Designing a minibinder against a DUF6894 family protein

The target is a DUF6894 family protein from Hyphomicrobiales, possibly just one domain of it, and the binder is a helical minibinder of 91 residues.

Target sequence: MPHYFFDIQDDHHCAYDDIGFDCDDVEAVRCHALAALPTLARDAGPDGDRQVISVLVRDAEGGRILKASLTLTVEWDETAGSPPDDPSS

Starting binder: QNHKEFIALIIAIILLFLAFKKKIDKDKKNPPETKIEFHLAILKRIKWFFDKNGDNSKFKEKFREILKAFVNGDDDDALKALIDFFIKIAQ

The two are predicted to dock like this:
């Protein structure tokens, strides 16, 4: 079973994966990278009004396979110039 | 100081592992996405800890051994190894 490495990148850091996972094929790799992004975003927590988290996948020979990214954004309305303290919901 | 933050990291990893183990056991399969999600979450926490607190190659290497056990070994064996490491450093 082919072996792949899933590096994690955000705006400030890169976490290199030197252990990796065995995956059946590149479609499984794509699904795993996409499935991991929401969990990584939740684990990172809030980080300003724009945040990008990426998973870069390499094969055992260092060849790049894909990069999957998740972008989280917050847009403020004009009447809410600053964040409210605690809206009732 | 560094010791307290290191213990907090290990506790967070144990709690994260227990949460993912419940998901894996409930599914009765070893779903690839759950294992990869867990691996990446732990890898990220470890890397960011050492970026923030300085590189301690002794502890960093021990964490790599534990993470490898999580990814490639039996989940119960990996959890046991993490708990044993926590006990050693808490003493």

The target's site combines strand residues such as F6 and I8, a long, acidic loop region from D10 to D24, and a helical face from H32 to A44. The binder meets it mainly with helix 2, helped by helix 3. Nothing here is measured in a lab: the structures are predictions, and every effect is judged from the computed interface.

Each candidate is made from the best design so far, the parent, and compared with it. Changes are always in the binder, and the residues they touch are the target's.

1. K47->L replaces a helix 2 lysine lying against the target's C14 and A15. The calculation disfavors it. No reliable pose emerges, but a long, charged side chain may suit this acidic loop better than a branched, greasy one.

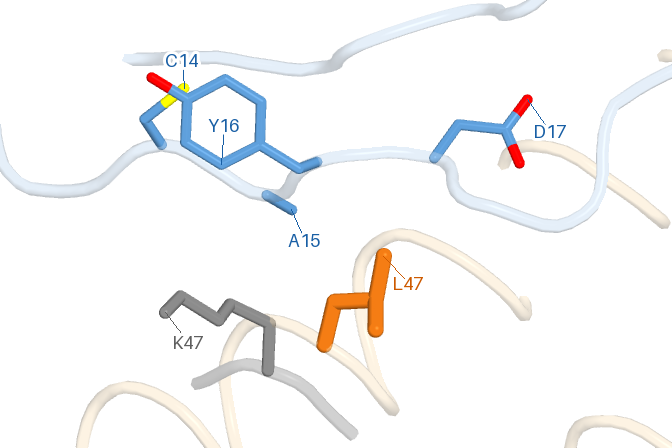
K47->L beside target C14, A15, Y16 and D17, with the old side chain gray, the new one orange and the target's residues blue. In every panel, a dashed line is a polar contact in that particular model; the discussion ignores those that don't recur across predictions.

2. V71->I enlarges a helix 3 valine that touches the target's I19 and F21. This candidate is disfavored, and its placement is uncertain. There may be little room for an extra carbon here.

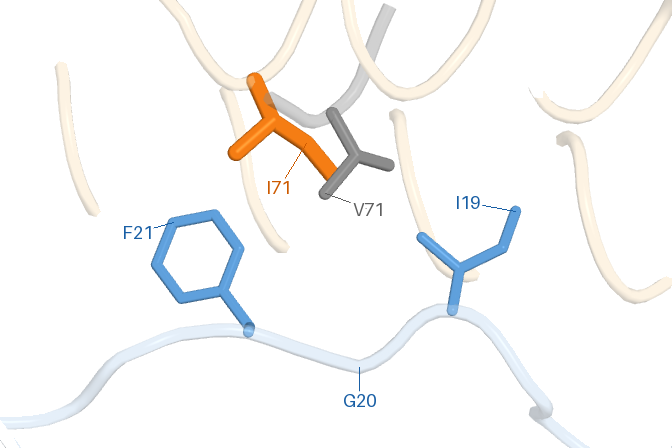
V71->I with target I19, G20 and F21.

3. L43->R swaps a helix 2 leucine resting on the target's D17. The calculation favors it, and it becomes the parent. The arginine forms a salt bridge with D17 and a hydrogen bond to the backbone of F6. Giving a carboxylate a charged partner probably outweighs the losses nearby, which include the hydrogen bond from binder H39 to D17.

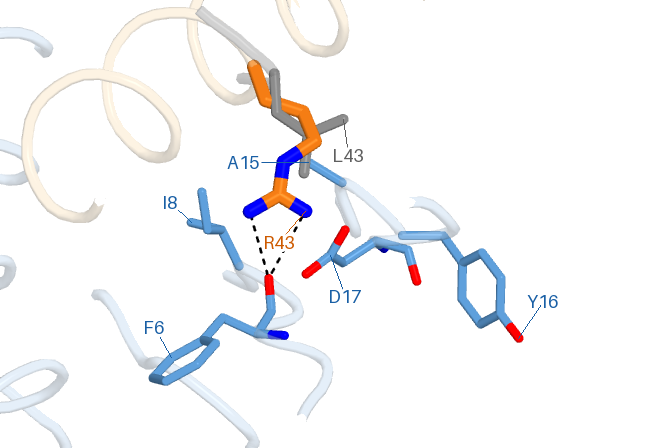
L43->R with target F6, I8, A15, Y16 and D17.

4. R45->A removes a helix 2 arginine that is salt-bridged to the target's D43. The result is strongly disfavored. The model cannot place the binder with confidence, suggesting that this charge pair helps anchor it to the target's helical face.

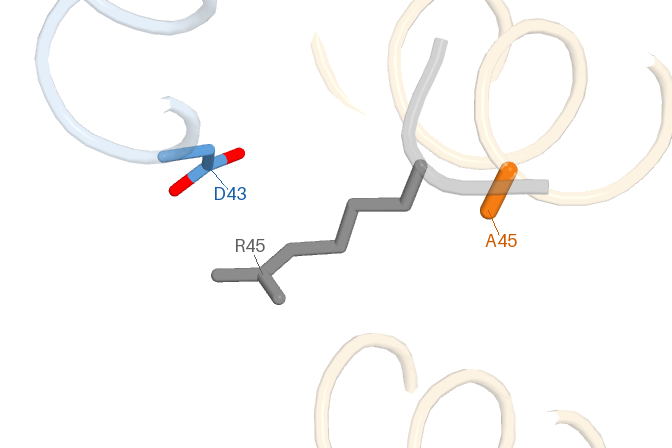
R45->A with target D43.

5. R43->G + K44->R + K68->G alters three contacts. Binder R43 pairs with target D17, K44 lies on target I8, L40 and I53, and K68 in helix 3 touches I19. The calculation comes down heavily against the set, and no dependable pose results. Losing the D17 salt bridge and putting two flexible glycines into helices are both plausible causes.

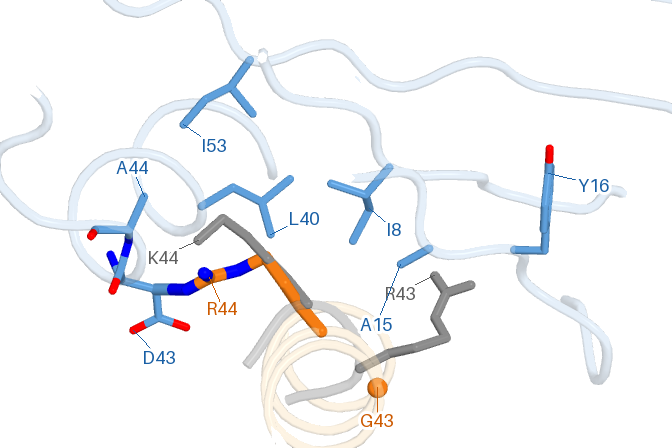
K44->R and R43->G with target I8, A15, Y16, L40, D43, A44 and I53.

6. E37->Y replaces a helix 2 glutamate that touches the target's A36 and hydrogen-bonds to T39. It is disfavored by a wide margin. With no trustworthy pose, we can only guess that the ring crowds the target's helix or cannot reproduce the hydrogen bond.

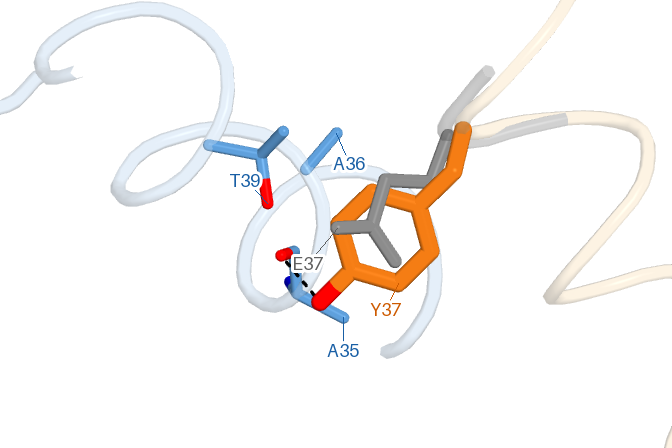
E37->Y with target A35, A36 and T39.

7. L40->I + K44->R + R45->G changes the binder's leucine on target F6 and I8, its lysine on target I8, L40 and I53, and its arginine paired with D43. The combination is disfavored and yields no convincing complex. Losing that charge pair would fit candidate 4, although the drop is smaller here and the changes cannot be separated.

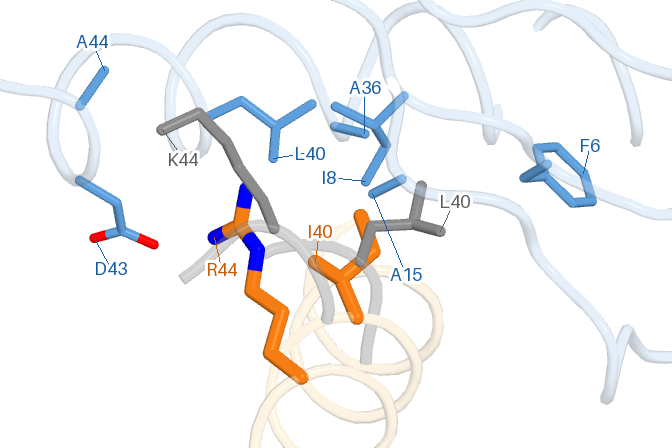
L40->I and K44->R with target F6, I8, A15, A36, L40, D43 and A44.

8. E37->D + H39->R + W48->V acts along helix 2, where E37 bonds to target T39, H39 touches F21, and W48 bonds to D10 while covering H13 and A15. The calculation strongly disfavors this candidate, leaving its position unresolved. Aspartate has less reach than glutamate and valine covers far less than tryptophan, but any of the three changes could be responsible.

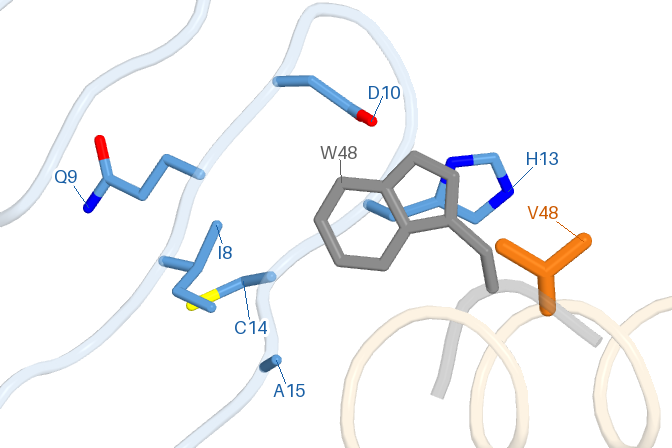
W48->V with target I8, Q9, D10, H13, C14 and A15.

9. K44->R now comes alone, replacing the lysine against the target's I8, L40 and I53. It is favored and carried forward. The arginine lies on I8 and A44, while binder R64 gains contact with D18 and binder K68 leaves I19. These contacts do not clearly explain the gain, though arginine's broad charged tip may suit the nearby acids. Evidently a useful change can hide in a disfavored set, as in candidates 5 and 7.

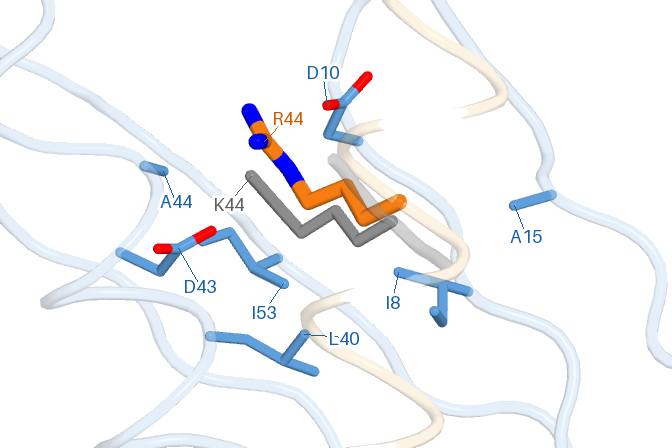
K44->R with target I8, D10, A15, L40, D43, A44 and I53.

10. R64->Y replaces a helix 3 arginine that forms a salt bridge with the target's D18. The calculation prefers the parent. Tyrosine hydrogen-bonds to D18 and touches I19, but a neutral bond is probably a poor trade for the charge pair.

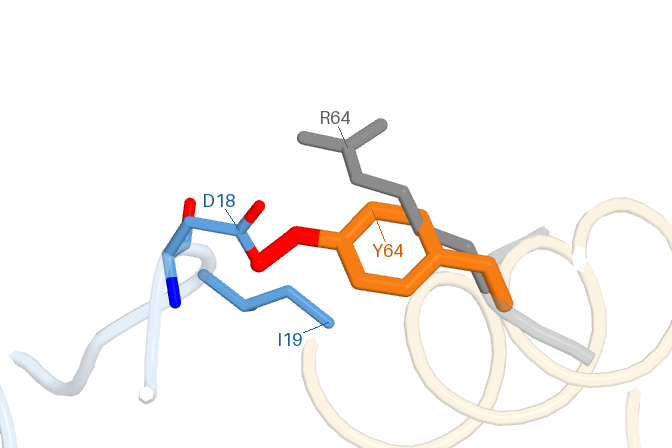
R64->Y with target D18 and I19.

11. L16->A trims a helix 1 leucine that reaches the target's D43. This is disfavored too. Alanine makes no lasting contact, and the binder's L40 loses touch with the target's L40. The leucine may help support helix 2 as well as touching the target.

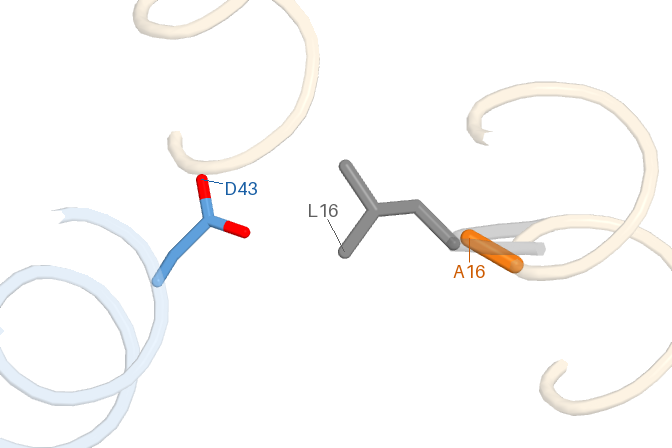
L16->A with target D43.

12. E33->T + D51->S + V71->A shrinks three side chains. In helix 2, E33 touches target H32 and A35, and D51 hydrogen-bonds to H13; in helix 3, V71 touches I19 and F21. The calculation favors the trio, which becomes the parent. T33 hydrogen-bonds to H32, S51 still touches H13, and A71 keeps only F21. Elsewhere, contacts shift, with binder F20 reaching T39 and binder N30 bonding to D24 backbone to backbone. Shedding two negative charges may help against an acidic target, but no single change can claim the credit.

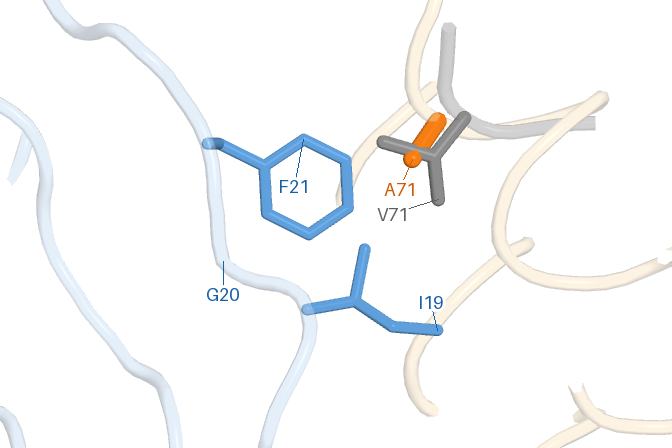
V71->A with target I19, G20 and F21.

13. P31->L + I36->H + R44->H replaces a loop proline on target F21 and C23, a helix 2 isoleucine on F21 and H32, and the arginine that now pairs with D43. This set is heavily disfavored, with no credible pose. A looser loop, a polar group against F21 and a lost charge could each contribute.

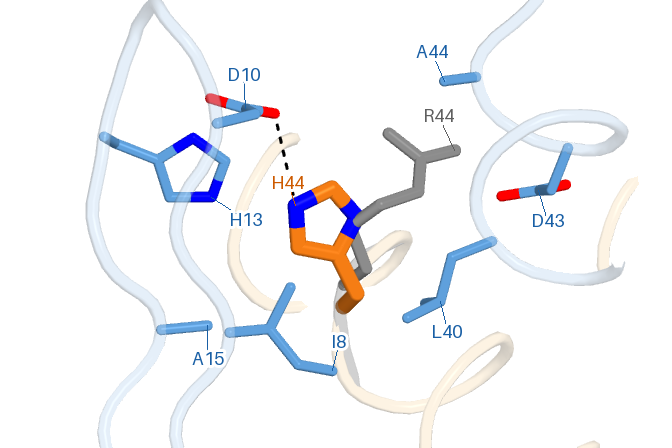
R44->H with target I8, D10, H13, A15, L40, D43 and A44.

14. F20->M + I36->L + R43->K changes the helix 1 phenylalanine on target T39, the isoleucine on F21 and H32, and the arginine by F6 and D17. Conservative as it looks, it is strongly disfavored. M20 has no stable contact and binder N30 loses its bonds to D24. Yet L36 keeps its partners and adds F6, and K43 bonds to the F6 backbone and pairs with D17. The contacts do not account for so large a drop.

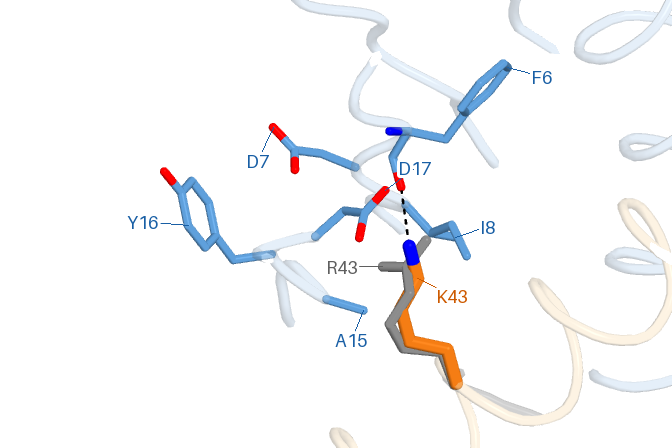
R43->K with target F6, D7, I8, A15, Y16 and D17.

15. N30->A + E37->R + R44->F replaces a loop asparagine whose backbone bonds to target D24, the glutamate bonded to T39, and the arginine paired with D43. The calculation disfavors it sharply and offers no firm placement. Reversing one charge and removing another may disrupt the fit along the target's helix.

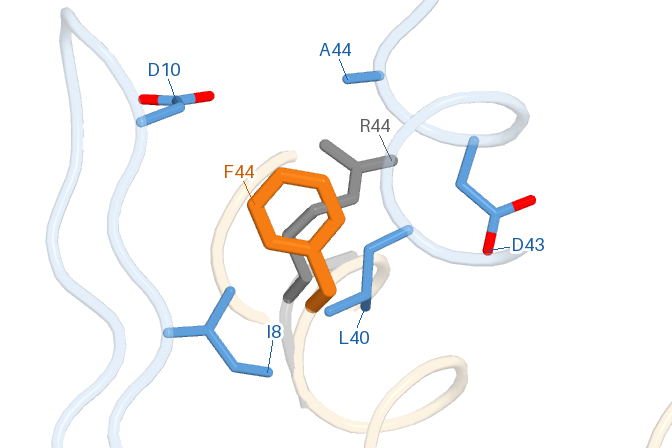
R44->F with target I8, D10, L40, D43 and A44.

16. R44->N changes just the arginine that lies on the target's L40 and A44 and pairs with D43. It is strongly disfavored, and the pose becomes unreliable. Asparagine is short and neutral, so this position probably needs length and positive charge, which the histidine and phenylalanine tried here also fail to combine.

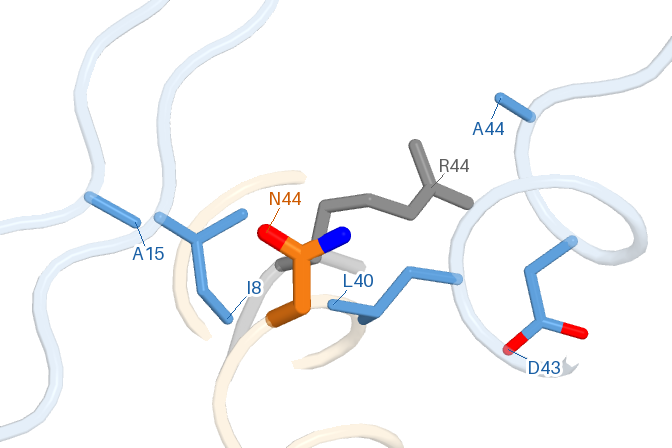
R44->N with target I8, A15, L40, D43 and A44.

17. K35->R replaces a helix 2 lysine that has no persistent target contact in the parent. The change is favored by the calculation and kept. The arginine only grazes F21. Binder E37 and R64 regain packing on T39 and D18, while binder N30 lets go of D24. The benefit may be indirect, since the new side chain's own contact explains little.

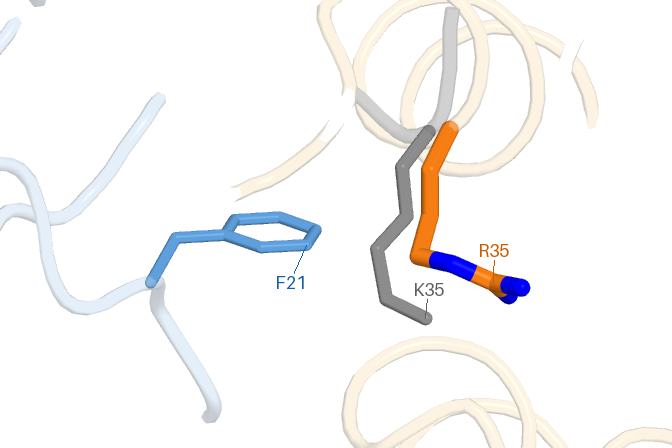
K35->R with target F21.

18. F20->Q + L40->R + K47->Q replaces the binder's phenylalanine on target T39, its leucine on F6, I8 and V55, and its lysine along H13, C14 and A15. The calculation disfavors this by a large margin and settles on no clear pose. Pushing a charge into a hydrophobic patch is a likely cause, though it is not tested alone.

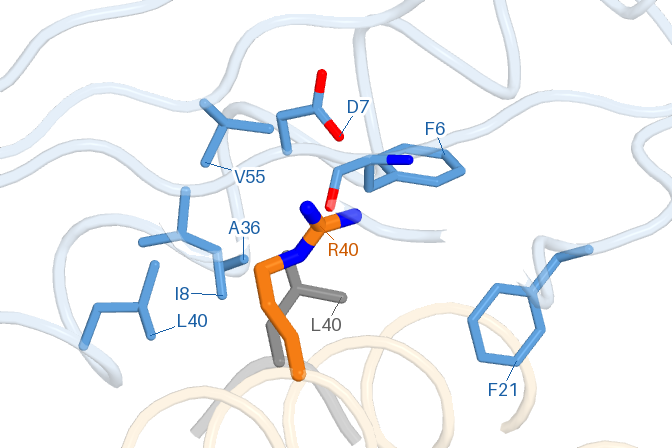
L40->R, overlaid on the parent's pose, with target F6, D7, I8, F21, A36, L40 and V55.

The best design is candidate 17, which carries E33->T + K35->R + L43->R + K44->R + D51->S + V71->A. The calculation strongly favors it over the start and predicts its interface with confidence.

Final binder: QNHKEFIALIIAIILLFLAFKKKIDKDKKNPPTTRIEFHLAIRRRIKWFFSKNGDNSKFKEKFREILKAFANGDDDDALKALIDFFIKIAQ

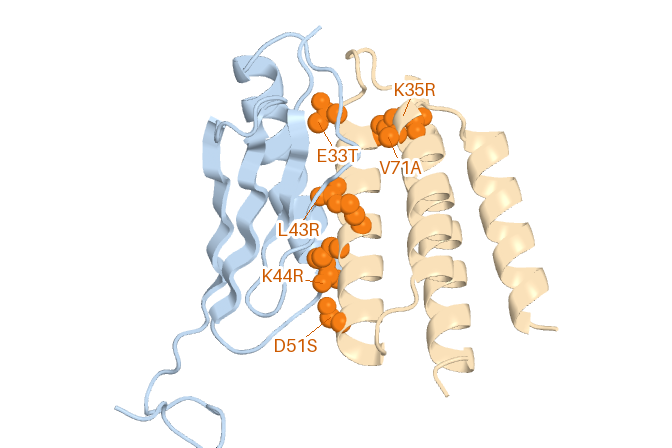
The final complex, with the target pale blue, the binder pale orange and the side chains that differ from the start as orange spheres.

The predictions favor a binder that meets this target's aspartates with long, positive side chains. In the final model, binder R43 pairs with target D17, R44 with D10 and D43, R45 with D43, and R64 with D18, and single changes support arginine at all four positions. They also favor lysine over leucine at binder position 47, glutamate over tyrosine at 37, leucine over alanine at 16 and, less explicably, arginine over lysine at 35.

Among these charges sit nonpolar and aromatic contacts: binder L40 on target F6, I8 and V55, binder P31 and I36 on F21, and binder W48 on the loop at D10, H12 and H13. Keeping them looks sensible, although they are changed only in combinations. Small residues at binder positions 33, 51 and 71 are favored as a group. The predictions argue against neutralizing the salt bridges, shortening position 44 or adding bulk at 37 or 71.